Researcher: How does a nanobody grip a patch of strands and loops where small nonpolar side chains and glycines lie among charged groups? The target is a cupin domain-containing protein from Gemmatimonadota.

Target sequence: MKVMDVSAAAAAAVSANPTRPATAVVHDTPAVRLVVFRIEPGQQVAPHTNPGTVLLTVLSGRGTISGDGETHEVGEGSLVAYSRGELHAMRAGAEPFCLLATIIHPA

Starting nanobody, numbered sequentially rather than by an antibody scheme: EVQLVESGGGLVQTGDSLRLSCAASGSTDNILVMAWFRQAPGKQRELVARVMKDGGIYYADFAKVRFTISRDTAKQTVYLQMSSLRPEDTAVYYCAVVQAFKWYWGQGTQVTVSS

Co-folded model of the target and the binder:
Amino acid sequence: MKVMDVSAAAAAAVSANPTRPATAVVHDTPAVRLVVFRIEPGQQVAPHTNPGTVLLTVLSGRGTISGDGETHEVGEGSLVAYSRGELHAMRAGAEPFCLLATIIHPA
Amino acid sequence: EVQLVESGGGLVQTGDSLRLSCAASGSTDNILVMAWFRQAPGKQRELVARVMKDGGIYYADFAKVRFTISRDTAKQTVYLQMSSLRPEDTAVYYCAVVQAFKWYWGQGTQVTVSS
């Protein structure tokens, strides 16, 4: 069994460049990949897709999460479940927006 | 603000083809996604197809075989080629785009497929 502090991982995550959100892979197996995001005000994760099942869990802050033709404001404790192949996009509000992405790979 | 105008809808018979067009005008910078949705009477609006700025394409299952989406980036125009039309394809077809993290919608064009 593996115990992970995903909030601490999001706080410690680093960005590939300062204009993009910080990310870290916290768990990666053939069945599932877990990634934390820290999105600062003014940053976003641009529209993209994944062939697997994606769940987004809001760890802290508030922000905007979009799918195909929908946009929702969400905060701490919210869970967003995407359909497979659905568009994903995320943006911080006024505060840092931290997410756990749970990516269940296709069978 | 971006503005979208659909065209190419109409009344056709089962088995016919139609080509829908959607031109984006106004503030067209950084359109990241262009898409077609449809809404049949009494049903919720559903994605038909989308094309990403990087060229990635997605089709709903009902559209995979019979419909083709394409994008002309120079004209900021998205097309939907619909083939082998069936009465269940009768719907208002909406053009939509993602710009500045927001969905923008056209007014829709009616497609009616008679038996």
């Amino acid at each position: 069994m593996k115990v992970m502090d995903v909030s601490a991982a999001a706080a410690a995550a680093v960005s590939a460049n300062p204009t993009r959100p910080a990310t870290a892979v916290v768990h990666d197996t053939p069945a599932v990949r877990l990634v934390v995001f820290r999105i600062e005000p003014g940053q976003q994760v641009a529209p993209h897709t994944n062939p697997g099942t994606v769940l987004l869990t809001v760890l802290s802050g508030r922000g905007t999460i979009s799918g195909d033709g929908e946009t929702h404001e969400v905060g701490e404790g919210s869970l967003v479940a995407y359909s497979r192949g659905e568009l994903h996009a995320m943006r911080a509000g006024a505060e840092p927006f931290c997410l756990l992405a749970t990516i269940i790979h296709p069978a | 603000e971006v503005q979208l105008v659909e065209s190419g809808g109409g009344l056709v018979q089962t088995g016919d083809s139609l080509r829908l067009s959607c031109a984006a005008s106004g503030s067209t910078d950084n359109i990241l996604v262009m898409a077609w949705f449809r809404q049949a009477p009494g049903k919720q609006r559903e994605l038909v197809a989308r094309v990403m700025k990087d060229g990635g394409i997605y089709y709903a299952d009902f559209a995979k075989v019979r419909f083709t989406i394409s994008r002309d980036t120079a004209k900021q125009t998205v097309y939907l080629q619909m083939s082998s039309l069936r009465p269940e394809d009768t719907a208002v077809y909406y053009c939509a785009v993602v710009q500045a993290f927001k969905w923008y919608w056209g007014q829709g064009t009616q497609v009616t497929v008679s038996s």

Modeller: It has to cover the nonpolar surface while giving buried polar groups a partner. Every structure and outcome here is predicted, and none is measured. Each variant is compared with the template, the best design so far.

Researcher: Binder L32 in CDR1 rests on target P47. In CDR2, Y58 covers target G85, while R50 forms a salt bridge with target D68, hydrogen-bonds to the G85 backbone and touches L87. Would you expect L32→K + R50→Y + Y58→W to loosen the hold?

Modeller: Yes, the predicted hold is far looser, and no reliable pose emerges. Tyrosine cannot supply the charge that pairs with D68, a plausible cause, though three replacements share the blame.

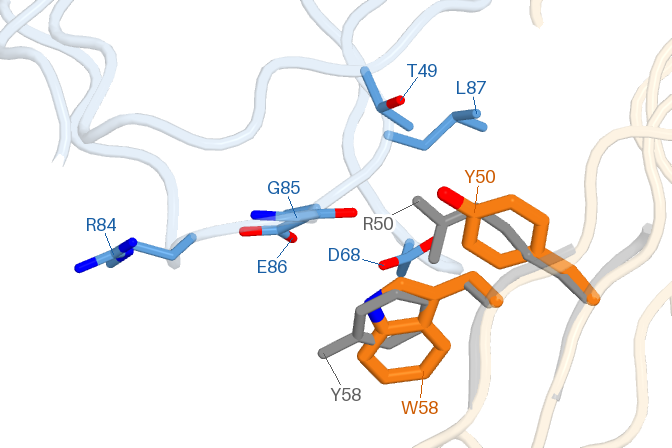
R50→Y and Y58→W, overlaid on the template's pose near target D68, G85 and L87, with old side chains gray, new ones orange and target residues blue. The close-ups each come from a single predicted structure, whose polar contacts are dashed; the text follows the consensus of the predictions, so the two can differ.

Researcher: Binder V33 touches target L87. In CDR3, V98 grazes target P47 and L87, and F101 lies across Q44, A89, M90 and R91. True or false: V33→L + V98→L + F101→K binds less tightly.

Modeller: True, it is predicted to bind far less tightly, with no dependable pose. Lysine may be repelled by target R91, or the leucines may crowd the interface.

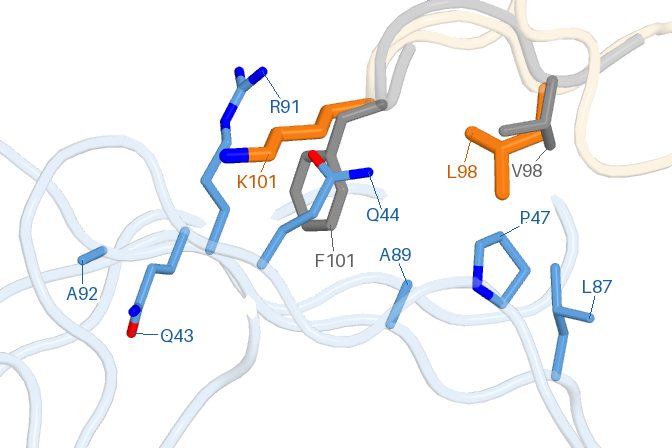
F101→K and V98→L, overlaid on the template's pose near target P47, A89 and R91.

Researcher: Would F101→V alone, removing that ring from target A89 and R91, leave binding unaffected?

Modeller: No, predicted binding rises, and this becomes the template. Valine keeps target Q44, A89 and R91, trades M90 for T64, and makes a backbone hydrogen bond to S66. A smaller nonpolar group may let the loop settle against the strand.

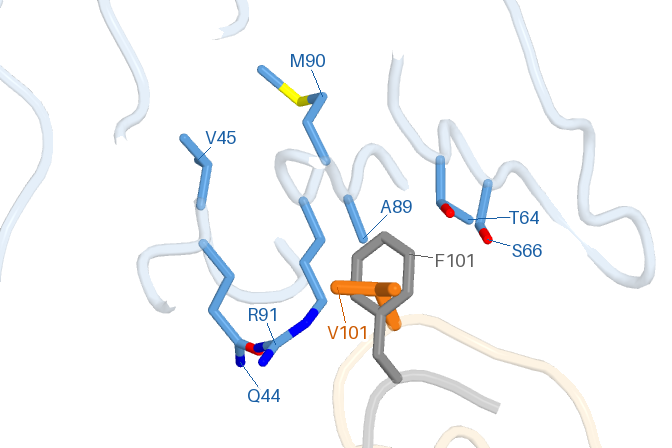
F101→V among target Q44, T64, S66, A89 and R91.

Researcher: With binder L32 on target P47, V98 skimming P47 and L87, and V101 against the strands, is binding gained or reduced with L32→E + V98→F + V101→F?

Modeller: Gained, in the prediction, and all three carry forward. E32 still touches target P47, F101 resumes its former contacts, and binder W103 picks up target L87. F98 covers target P47, S66 and A89, so the ring probably fills space that valine leaves empty, although its effect is not isolated.

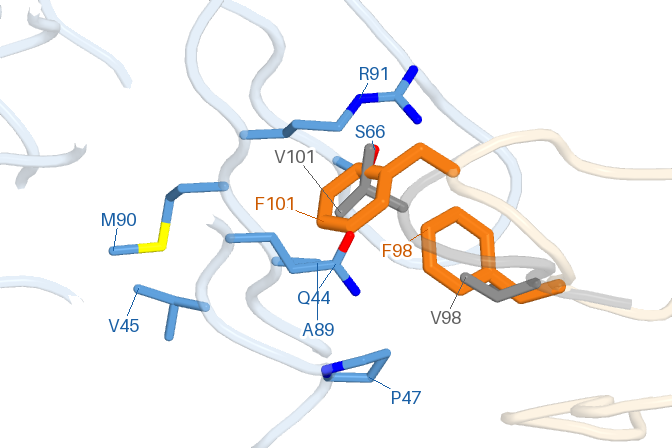
V101→F and V98→F beside target Q44, P47, S66, A89 and R91.

Researcher: Binder E32 meets target P47, Y58 meets G85, and F98 spans P47, S66 and A89. Does E32→L + Y58→G + F98→Y lose or gain affinity?

Modeller: Predicted affinity is about level, so the template stays. L32 keeps P47, and Y98 keeps the ring's contacts while hydrogen-bonding to S66. G58 has no lasting contact, and binder M52 and W103 slip off target L87. Either these changes matter little or they cancel.

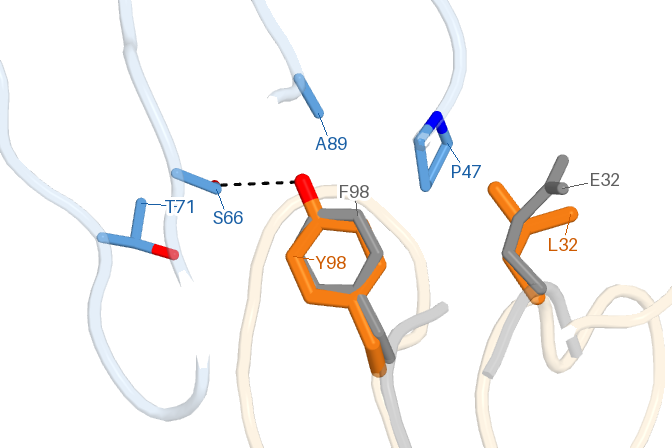
F98→Y and E32→L near target P47, S66 and A89.

Researcher: Binder F101 sits on target Q44, A89, M90 and R91. Is binding worse or better with F101→R?

Modeller: Far worse, as modelled. The arginine ends up at a different site, forming a salt bridge with target D28, bonding to the T29 backbone and touching H105. Positive charge beside R91 probably disfavors the original pose, and the new salt bridge does not compensate.

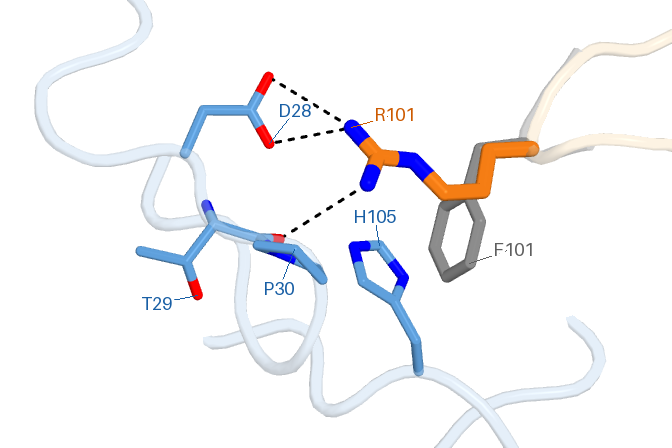
F101→R near target D28, T29 and H105, with the template laid onto the variant's pose.

Researcher: Binder E32 touches target P47, Y58 touches G85, and CDR3's A100 brushes R91. Would E32→D + Y58→R + A100→S loosen the hold?

Modeller: No, the computed hold is essentially unchanged, and none is kept. D32 and S100 retain the old contacts. R58 forms a salt bridge with target D68, bonds to the R84 backbone and touches G85 and E86, while binder R50 loses target L87. With R50 already serving D68, another positive charge may add little.

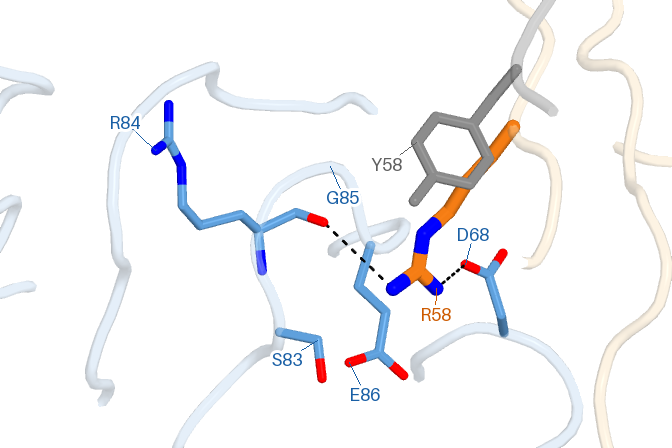
Y58→R beside target D68, R84, G85 and E86.

Researcher: Binder R50 pairs with target D68, F98 covers P47, S66 and A89, and A100 grazes R91. True or false: R50→F + F98→I + A100→L binds less tightly.

Modeller: True, predicted binding falls steeply and the pose is uncertain. Phenylalanine cannot replace the arginine's salt bridge, though losing the ring at 98 could also contribute.

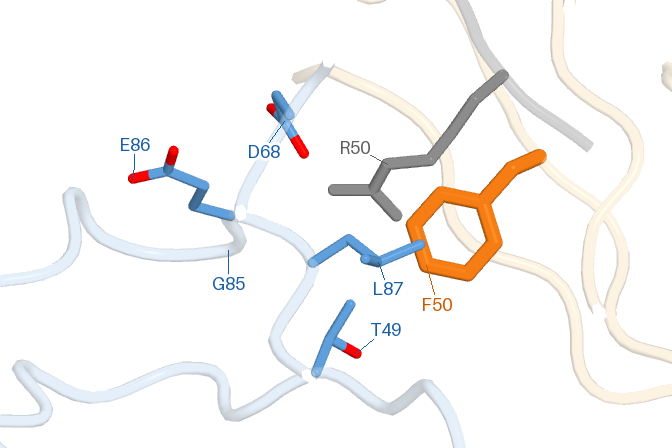
R50→F near target D68, G85 and L87.

Researcher: Binder V33 touches target L87, Y58 touches G85, and Q99 in CDR3 has no lasting contact. Would V33→A + Y58→F + Q99→I leave binding unaffected?

Modeller: No, predicted binding rises, making this the template. F58 reaches target R84 as well as G85, and I99 stays off the target. A33 only skims L87, which binder F98 gains and W103 loses. Alanine may make room for the F98 ring, but the contacts do not settle the cause.

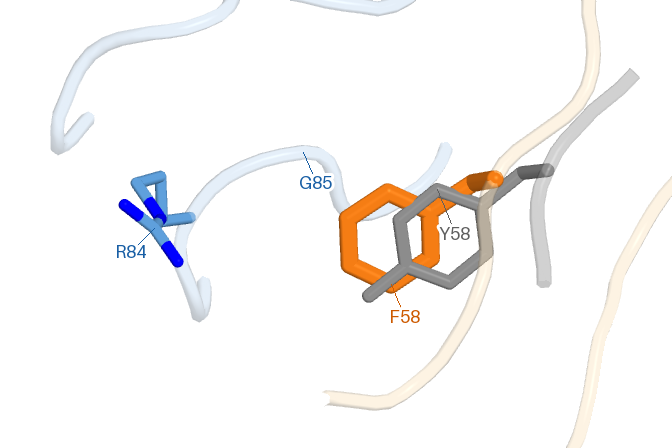
Y58→F beside target R84 and G85.

Researcher: Binder F58 now covers target R84 and G85, and F98 covers P47, S66, L87 and A89. F101 spans Q44, T64, A89, M90 and R91, its backbone bonding to T71. Is binding gained or reduced with F58→L + F98→N + F101→Y?

Modeller: Greatly reduced, by prediction. Y101 adds a hydrogen bond to target Q44 and a backbone bond to S66, but L58 makes only glancing contacts and N98 hardly reaches S66. Binder L47 also leaves target D68. The new bonds probably cannot repay the lost nonpolar cover.

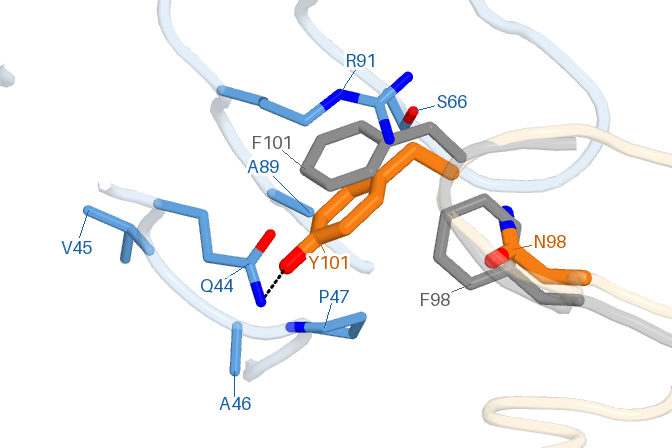
F101→Y and F98→N near target Q44, P47, S66 and A89.

Researcher: Does F58→Q alone, replacing the ring on target R84 and G85, lose or gain affinity?

Modeller: Neither, in the prediction, so F58 stays. Glutamine touches G85 and hydrogen-bonds to the R84 backbone, suggesting that a polar contact can stand in for the ring.

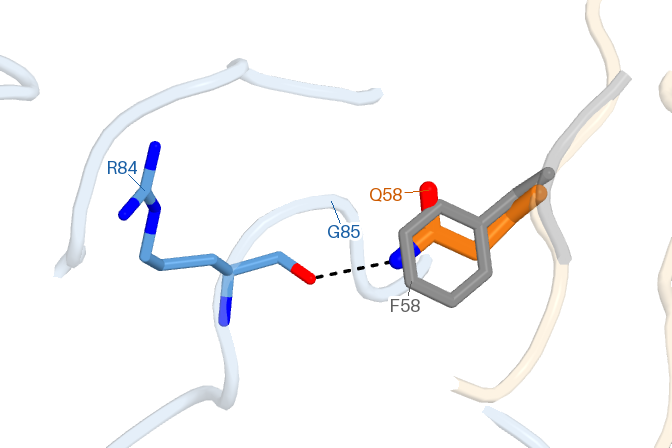
F58→Q beside target R84 and G85.

Researcher: Take those same binder rings: F58 on target G85, F98 around P47 and A89, and F101 along the strands. Is binding worse or better with F58→M + F98→M + F101→G?

Modeller: Predicted binding is much worse. M58 keeps only target G85, and M98 only P47 and L87. G101 makes backbone bonds to S66 and T71 but has no side chain to pack. Leaving A89 uncovered by both CDR3 positions is a likely cost.

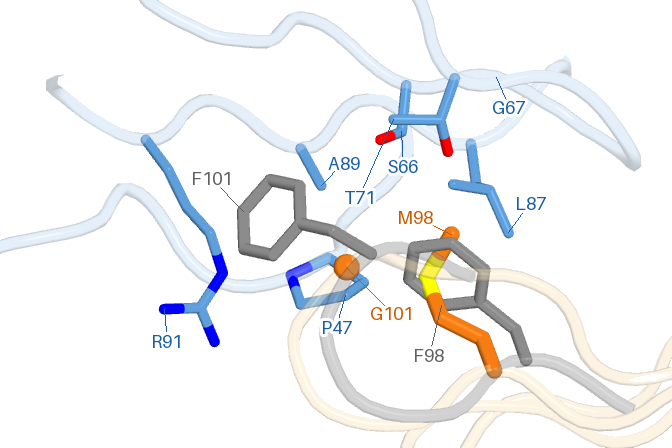
F101→G and F98→M near target P47, S66, T71 and A89.

Researcher: Would F58→W, enlarging the ring on target R84 and G85, loosen the hold?

Modeller: No, the modelled hold is about the same, and the template stands. Tryptophan touches only G85. Binder M52 gains target H48, while R50 loses some packing on target D68 and L87. The extra bulk apparently finds nothing to fill.

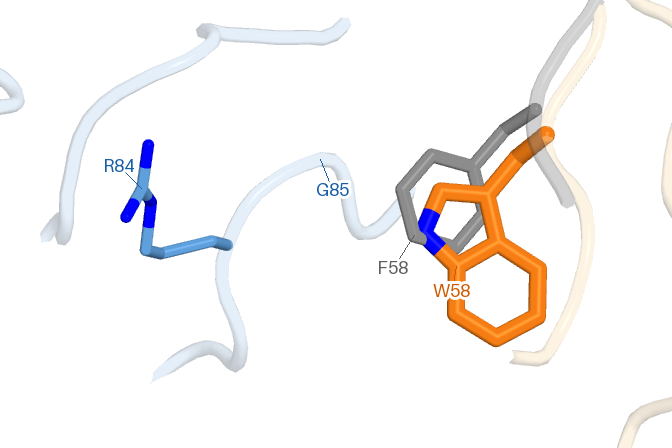
F58→W beside target R84 and G85.

Researcher: True or false: F58→Y, restoring the hydroxyl beside target R84 and G85, binds less tightly.

Modeller: False; predicted binding is roughly equal, and F58 remains. Tyrosine touches G85 and bonds to the R84 backbone. This suggests the earlier gain owes more to V33→A or Q99→I than to Y58→F.

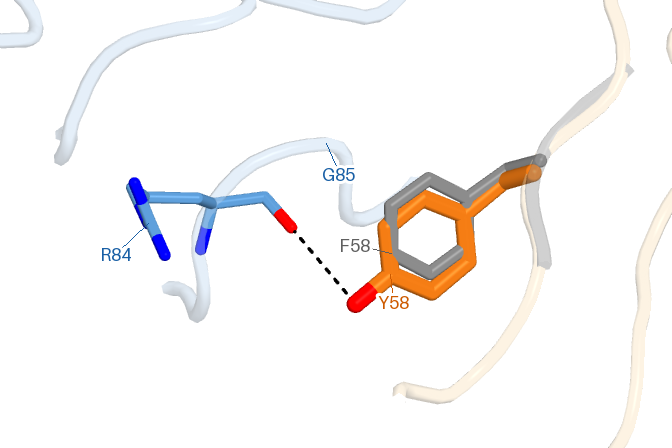
F58→Y beside target R84 and G85.

Researcher: Binder W103 in CDR3 hydrogen-bonds to the target G67 backbone and lies along D68, G69 and E70. Would W103→E leave binding unaffected?

Modeller: No, predicted binding drops sharply, with no convincing pose. Glutamate lacks the indole's flat face and hydrogen-bond donor, and its charge probably repels D68 and E70.

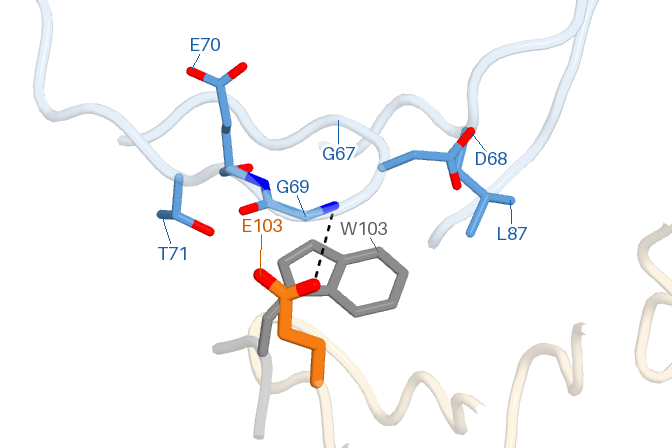
W103→E near target G67, D68, G69 and E70.

Researcher: Binder E32 touches target P47, R50 engages D68, G85 and L87, and F58 covers R84 and G85. Is binding gained or reduced with E32→Y + R50→L + F58→L?

Modeller: Heavily reduced in the prediction, and no pose is trustworthy. Leucine leaves D68 without its charged partner. Every variant lacking R50 fares this badly, which implicates it, although it is never replaced alone.

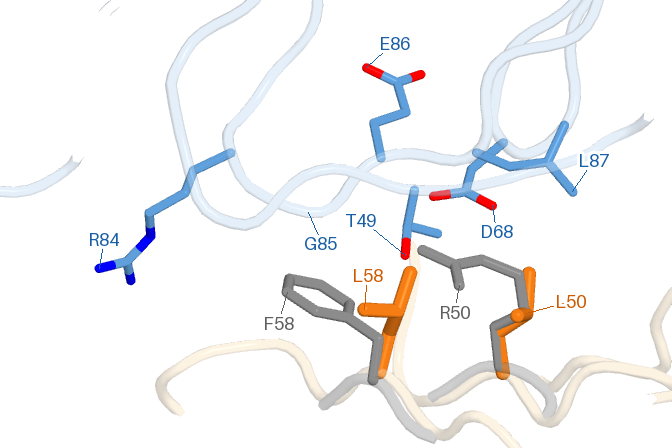
R50→L and F58→L, overlaid on the template's pose near target D68, R84, G85 and L87.

Researcher: Which design comes out best overall?

Modeller: The template carrying L32→E + V33→A + Y58→F + V98→F + Q99→I. It is predicted to bind far better than the start, with a confidently modelled interface.

Final sequence: EVQLVESGGGLVQTGDSLRLSCAASGSTDNIEAMAWFRQAPGKQRELVARVMKDGGIFYADFAKVRFTISRDTAKQTVYLQMSSLRPEDTAVYYCAVFIAFKWYWGQGTQVTVSS

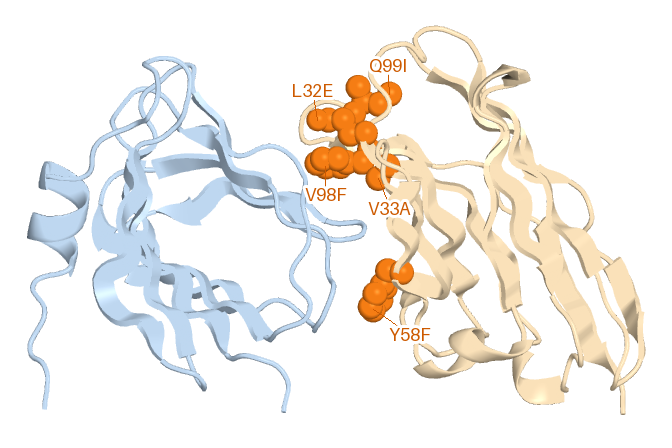
The final complex, with the target pale blue, the binder pale orange and side chains that differ from the start as orange spheres.

Researcher: What does this target want from a binder?

Modeller: The predictions favor tryptophan at binder 103 and, less directly, arginine at 50, both engaging the target's D68 loop. Binder framework residues F37, L47 and W105 also contact that loop, and M52 covers target P47 and L87, though none of these four is varied.

They also favor an aromatic ring at binder 98 over target P47, S66 and A89, and a nonpolar side chain at 101, phenylalanine or valine, against target A89 and R91. Binder 58 accepts phenylalanine, tyrosine, tryptophan or glutamine, and 32 appears to tolerate leucine or an acid. Alanine at 33 and isoleucine at 99 help only as part of a set, as far as is known.

The changes to avoid are positive charge at binder 101, glutamate at 103 and, probably, removing R50 or the ring at 98. Extra hydrogen bonds and salt bridges alone do not ensure better predicted binding.